# Side-chain edits in a minibinder against a DUF1826 protein

A phenylalanine on a strand near the target's C-terminus marked one end of the binding site, offering both its ring and its backbone to the binder. From there the site ran across several loops to a helix bearing hydrophobic and charged side chains. The target was a DUF1826 domain-containing protein from Pseudomonadota, and the sequence used may represent one domain of it.

Target sequence: MDTVHLHHQGNERRPLLVIDDFWPDPEMLREDAAALRLGEIGPHYPGVRAEVPARLAETMRRRIAPLLATHFGFDPAPSVSEAYYSLVTTPPAALAPIQRLPHFDGVEPRRIALLLFLGHGAQGGTAFYRQRETGFESVDADRLDRFKATLEEGVRTHGMPDPAYIAGDTPLYERIALQPGAFNRALVYPGNTLHCAHLPPEVVLSADPLAGRLTLNLFLFDD

Starting binder: KIPATEREIEEALQFLFEYADLRALRHKAEMSGSPEAMANYERKMASFSRRYAEFLRLWNKRHG

Folding the sequences together gives this model.
Amino acid sequence: MDTVHLHHQGNERRPLLVIDDFWPDPEMLREDAAALRLGEIGPHYPGVRAEVPARLAETMRRRIAPLLATHFGFDPAPSVSEAYYSLVTTPPAALAPIQRLPHFDGVEPRRIALLLFLGHGAQGGTAFYRQRETGFESVDADRLDRFKATLEEGVRTHGMPDPAYIAGDTPLYERIALQPGAFNRALVYPGNTLHCAHLPPEVVLSADPLAGRLTLNLFLFDD
Amino acid sequence: KIPATEREIEEALQFLFEYADLRALRHKAEMSGSPEAMANYERKMASFSRRYAEFLRLWNKRHG
Repeated sequence: MDTVHLHHQGNERRPLLVIDDFWPDPEMLREDAAALRLGEIGPHYPGVRAEVPARLAETMRRRIAPLLATHFGFDPAPSVSEAYYSLVTTPPAALAPIQRLPHFDGVEPRRIALLLFLGHGAQGGTAFYRQRETGFESVDADRLDRFKATLEEGVRTHGMPDPAYIAGDTPLYERIALQPGAFNRALVYPGNTLHCAHLPPEVVLSADPLAGRLTLNLFLFDD
Repeated sequence: KIPATEREIEEALQFLFEYADLRALRHKAEMSGSPEAMANYERKMASFSRRYAEFLRLWNKRHG
């Protein structure tokens, strides 16, 4: 983990870390994922996942803990909630309605996402959004009801998004940042931010972990 | 392609929000060590899974 870049994104100035060369042996992680059976987990992810071993997830948490203290003010670091190897596999035409929209991982202030890119091919990235009507770039407990009501009204007014991975500004959302993926790059960001994968056409949507857009997702949170 | 109705969209969004709440509930139950909290999570997740599977079946029938 040799190079760390801090960004402050959007009007809310939300921190995001870009960490190049994140893991000492990223090929071992690819081999670990290739040995697992990935399946559908949860309605929001347009692909397949398998759980990351708990010892590996905890090692990654400990590795970023100093950065969380320094850049997010989280000391001690939040606990591991979930960890997955993930592959995006769903063709755009088959996306469920909720997969066409930016999302947030939860409303908790100490919620952290780490996204590690493990693909050798084109990987796209992660994009961050503002809900236009509210100006919200993140959703905490105080904002949640208004965020939901605004989203429901917005879809009523503008229609459901086309069956496509969101790729920039829409009637409901303004893209405020795009962070490119790269092999062995980790993104670390607050889990209550509005975000989703950036998946341009060159990204291969294969269920083979060694051919597809493989990532490792680590979610940290505590009350 | 048949456009999604307003009600279909609202239901889809409610499943998204409910799933986020269940992820937080699971984590809190695990951290508590309470068998009652885990049982509560398991019941809610089972109900969610059945309802979401039916929603997806109907959605795919109409829009797939």

All structures and outcomes described here were predicted by computation, and none was checked by experiment.

The 64-residue minibinder laid its first helix along the site, while its second helix touched target P43 and P97. Each variant was built from the best design up to that point, called the incumbent, and compared with it.

## Variant 1: K28R

Binder K28, late in helix 1, lay against target F221 and formed a salt bridge with target D223. Arginine in its place was expected to help greatly, and the variant became the incumbent.

R28 kept those partners and added a salt bridge to target E108, probably because its longer reach and broad guanidinium group could span the acidic side chains. Nearby, binder A24 settled against target F221 and binder H27 gained a hydrogen bond to target S79.

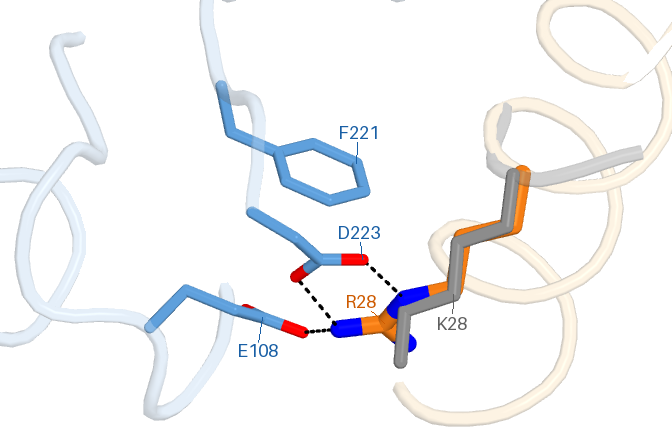
K28R beside target E108, F221 and D223, with the old side chain in gray, the new one in orange and target residues in blue. In every panel, a dashed line is a polar contact in that particular model; a bond that most other predictions lack is treated as absent in the text.

## Variant 2: L13V + Y52H

Binder L13, in helix 1, touched target L151 and E152, while Y52, in helix 2, rested on target P43 and I98. The pair was expected to hurt badly and was not kept.

V13 retained the leucine's partners and added target K148, but H52 reached only target P43. The smaller, more polar ring may have covered that hydrophobic patch poorly, although neither edit was tried alone.

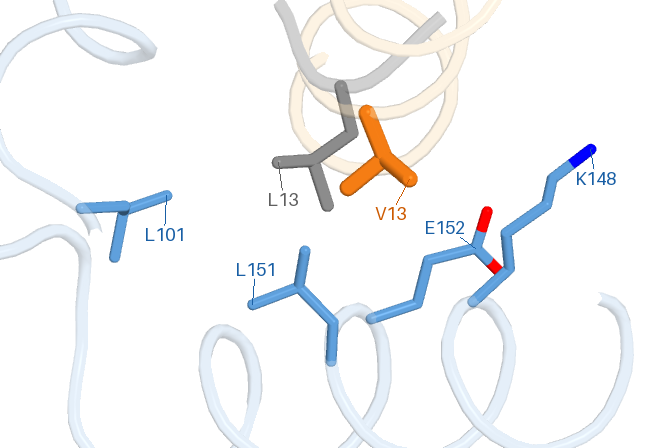
L13V with target L101, K148, L151 and E152.

## Variant 3: F17V + F48L

In the middle of helix 1, binder F17 sat against target F104, F147 and K148. Binder F48, in helix 2, touched target P43. Together the edits were expected to hurt severely, so the incumbent stood.

The binder could not be placed reliably on the target, leaving no new contacts to interpret. Removing both aromatic rings may have cost too much packing surface.

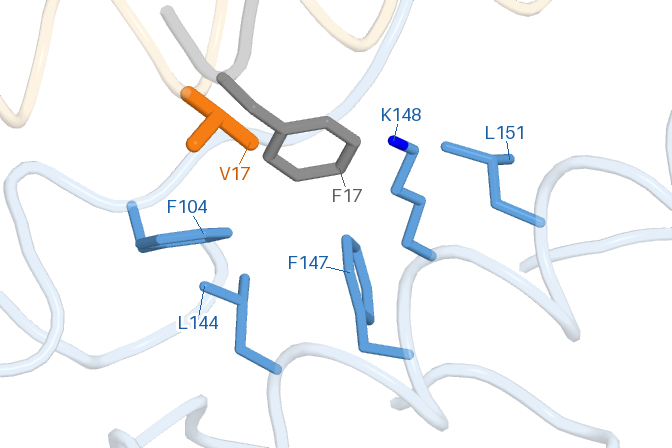
F17V with target F104, L144, F147, K148 and L151.

## Variant 4: F17V

This variant changed only binder F17, the ring lying against target F104, F147 and K148. The edit was expected to hurt greatly and was set aside.

V17 touched only target L144, and binder H27 lost its hydrogen bond to target S79. In this background, valine apparently could not reach the surface that phenylalanine had covered. A large penalty therefore arose even without F48L.

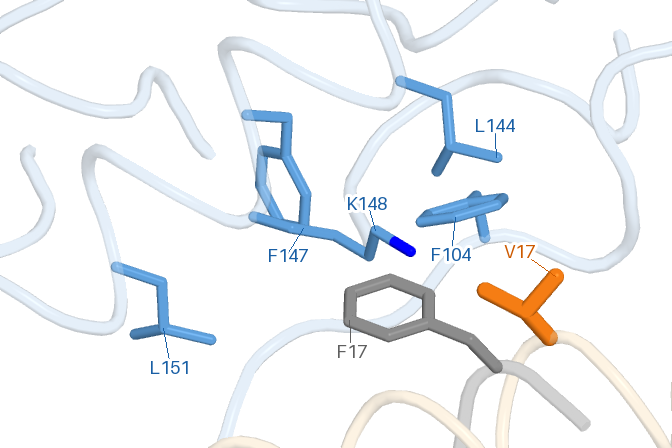
F17V among target F104, L144, F147, K148 and L151.

## Variant 5: L13V + A20P

Binder L13 contacted target L151 and E152, and A20, two turns farther along helix 1, only grazed target D105. This combination was expected to help, and both edits joined K28R in the incumbent.

V13 again added target K148, while P20 lay lightly against target H44, F104, D105, G106 and R111. Elsewhere, binder K1 gained a salt bridge to target D162, Q14 a hydrogen bond to target K148, and F17 a contact with target L144. Proline usually strains or bends a helix, and here a small adjustment may have improved the fit, but the benefit could not be assigned to either edit.

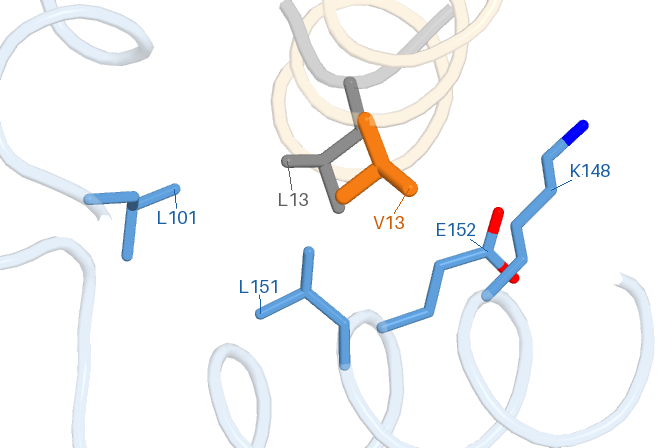
L13V beside target L101, K148, L151 and E152.

## Variant 6: F15Q

Binder F15, in helix 1, made only glancing contact with target H44. Glutamine was expected to make little difference, and the incumbent remained.

Q15 touched target I98 and binder Y52 gained a hydrogen bond to the backbone of target P43, while binder F17 lost target L151. The ring at position 15 seemed to contribute little that a polar side chain could not replace.

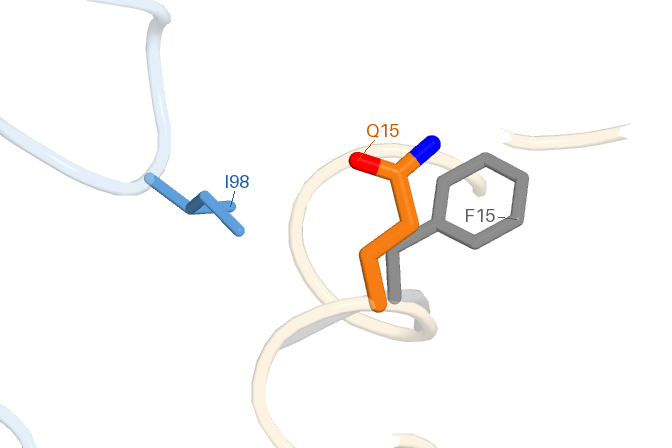
F15Q with target I98.

## Variant 7: M31K

Near the end of helix 1, binder M31 just brushed target S79. The edit was expected neither to help nor to hurt, and it was not carried forward.

K31 formed a salt bridge with target D222. An ion pair at the rim of an interface competes with water and restrains a flexible side chain, which may explain why it brought no advantage.

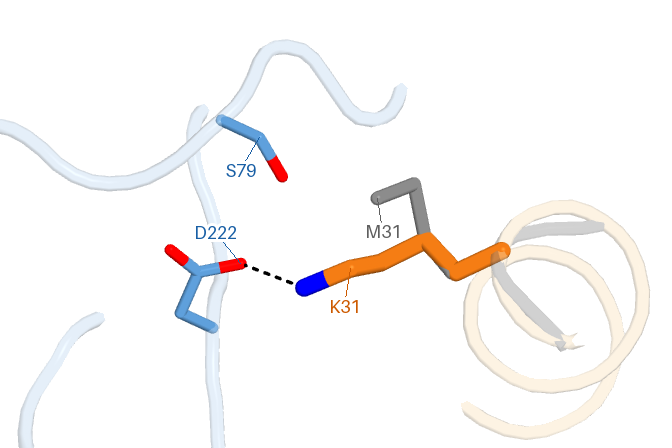
M31K with target S79 and D222.

## Variant 8: K1R

K1, in the binder's N-terminal loop, paired with target D162. No appreciable change was expected from arginine, so lysine stayed.

R1 made the same salt bridge. Unlike the arginine at position 28, it found no additional acidic partner, and either positive side chain appeared adequate.

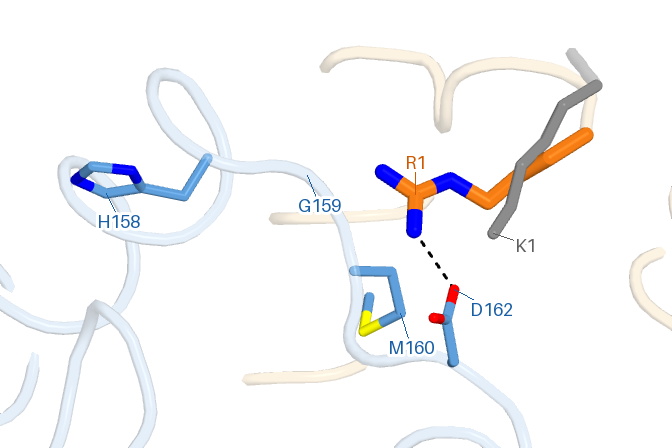
K1R with target H158, G159, M160 and D162.

## Variant 9: P20H + A24H

Binder P20 sat loosely against the target loop around F104 and D105, and A24, one turn later, touched target F221. Histidines at both positions were expected to hurt substantially, and the incumbent was retained.

H20 contacted target F104 and hydrogen-bonded to its backbone, while H24 kept target F221 and hydrogen-bonded to target E108. Farther away, however, binder K1, I9 and F17 lost target D162, R156 and L151, respectively. Bulkier residues at this close approach may have displaced the rest of the helix, though their separate effects were unknown.

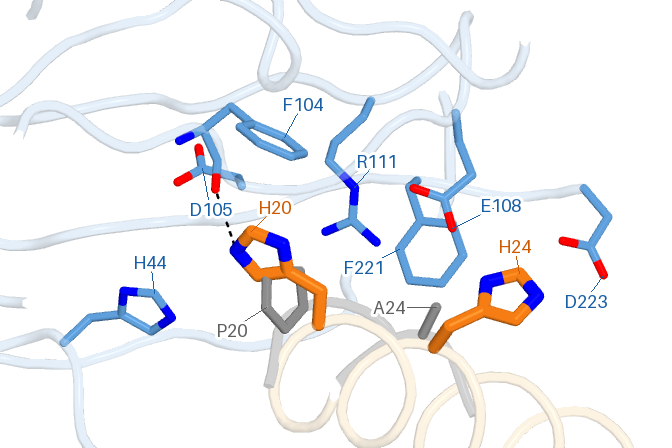
P20H + A24H with target H44, F104, D105, E108, R111, F221 and D223.

## Variant 10: Q14D

Binder Q14, in helix 1, hydrogen-bonded to target K148. Aspartate was expected to leave the design about as good as before, and it was not adopted.

D14 formed a salt bridge with target K148 but also sat near the negative charge of target E152. Attraction and repulsion plausibly offset each other.

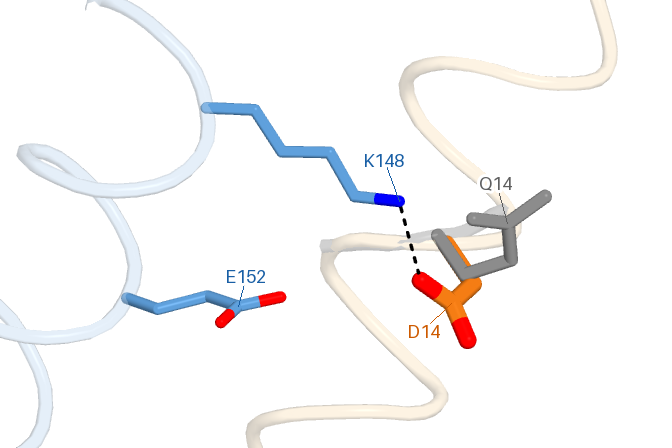
Q14D with target K148 and E152.

## Variant 11: F17E + R23K

Binder F17 now contacted target F104, L144, F147, K148 and L151, and binder R23 formed a salt bridge with target E82. The expected effect of these helix 1 edits was roughly neutral, leaving the incumbent in place.

E17 lay against target L144 and K148 and paired with the lysine's charge, while K23 preserved the bridge to target E82. The new ion pair may have compensated for lost packing, or the ring may have mattered less once V13 and P20 were present. A contribution from R23K could not be excluded.

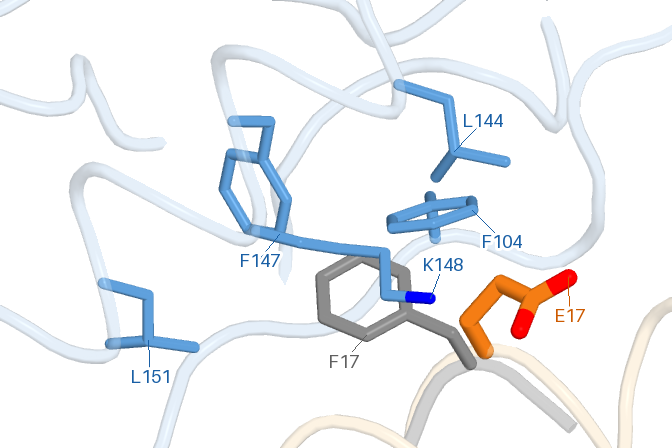
F17E with target F104, L144, F147, K148 and L151.

## Variant 12: Q14Y + F48V

Binder Q14 supplied a hydrogen bond to target K148, and binder F48 leaned on target P43. Changing both was expected to have little net effect, and neither edit was kept.

Neither Y14 nor V48 held a persistent contact with the target. Binder F15 gained target I98, while Y19 lost target G42 and F17 lost target L151. The original contacts at positions 14 and 48 appeared dispensable in this background.

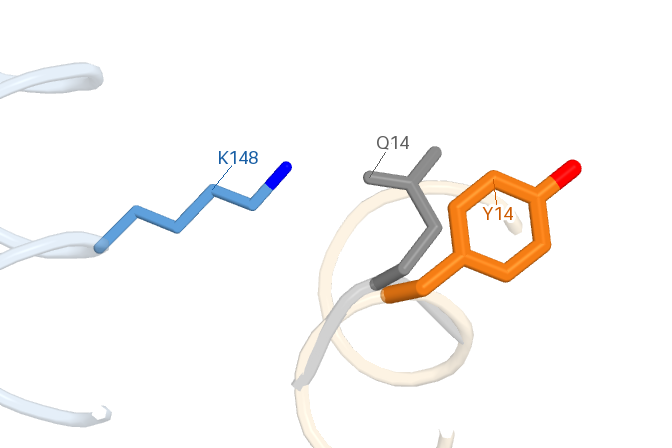
Q14Y with target K148.

## Variant 13: F17V

Binder F17, flanked by V13 and P20, touched target F104, L144, F147, K148 and L151. Valine was expected to help, and this variant became the incumbent.

V17 kept all those partners except L151, whereas in variant 4 it had reached only L144. Binder L16 also gained target L101, and P20 settled onto target F104 and D105. The backgrounds differed only by L13V + A20P, so that pair reversed the effect of the same edit. It may have repositioned the helix so that a smaller residue allowed closer seating.

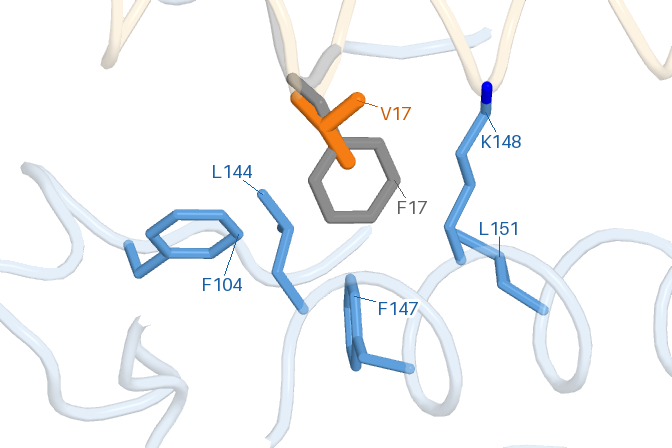
F17V beside target F104, L144, F147, K148 and L151.

## Variant 14: Y52V + W59R

On binder helix 2, Y52 covered target P43 and I98, and W59 lay against target P97 and M160. These replacements were expected to hurt and were dropped.

V52 had no lasting target contact. R59 kept target P97, lost M160 and brought its positive charge near target R100, while binder L16 lost target H44 and L101. Reduced aromatic packing and charge repulsion could both have contributed.

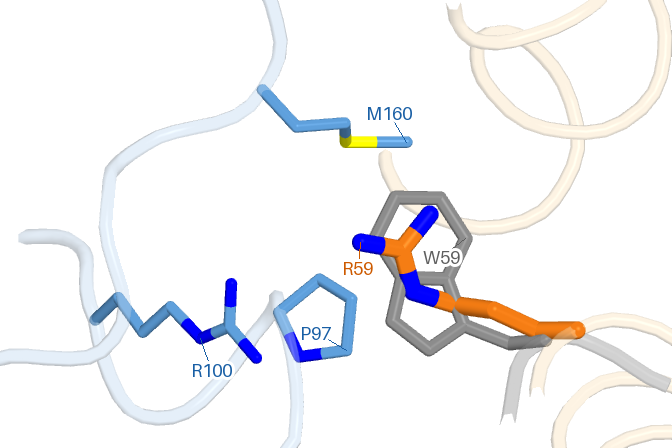
W59R with target P97, R100 and M160.

## Variant 15: L16F

Binder L16, in helix 1, nestled among target H44, I98 and L101. Phenylalanine was expected to perform about equally, so leucine remained.

F16 kept those partners, added target H103, F147 and L151, and made a backbone hydrogen bond with target H44. Meanwhile, binder V17 lost target F104 and F147, and P20 lost target D105. The larger ring seemed to gain its contacts at its neighbours' expense.

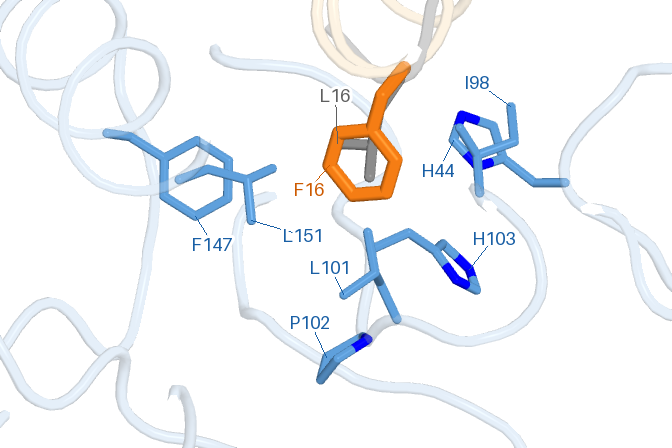
L16F with target H44, I98, L101, P102, H103, F147 and L151.

## The best design

Variant 13, carrying L13V + F17V + A20P + K28R, was the best overall and was predicted to be far better than the starting binder.

Final binder: KIPATEREIEEAVQFLVEYPDLRALRHRAEMSGSPEAMANYERKMASFSRRYAEFLRLWNKRHG

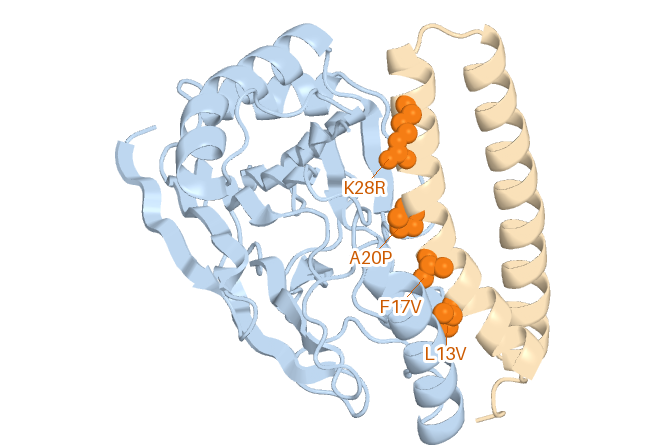
The whole final complex, with the target in pale blue, the binder in pale orange and side chains that differ from the start as orange spheres.

## What this target wanted from a binder

The predictions favored arginine at binder position 28, where it could lie on target F221 and bridge E108 and D223. In the middle of helix 1, they favored compact nonpolar residues: V13 against target L151, V17 against target F104 and F147, and P20 beside the target's F104 loop. These worked as a set, since valine at 17 helped with V13 and P20 and hurt greatly without them. Position 16 accepted leucine or phenylalanine.

On helix 2, the predictions favored keeping aromatic Y52 and W59 over target P43, I98 and P97. The modelled interface also included a positive residue at binder position 23 facing target E82. Binder E6, I9, Y19 and H27 made contacts too, but were never varied.

The changes to avoid, according to the predictions, were paired histidines at positions 20 and 24 and combinations that removed Y52, including one that put a positive charge near target R100. New salt bridges from binder positions 14 and 31 offered no expected gain, and added contacts counted for little when other binder residues lost theirs.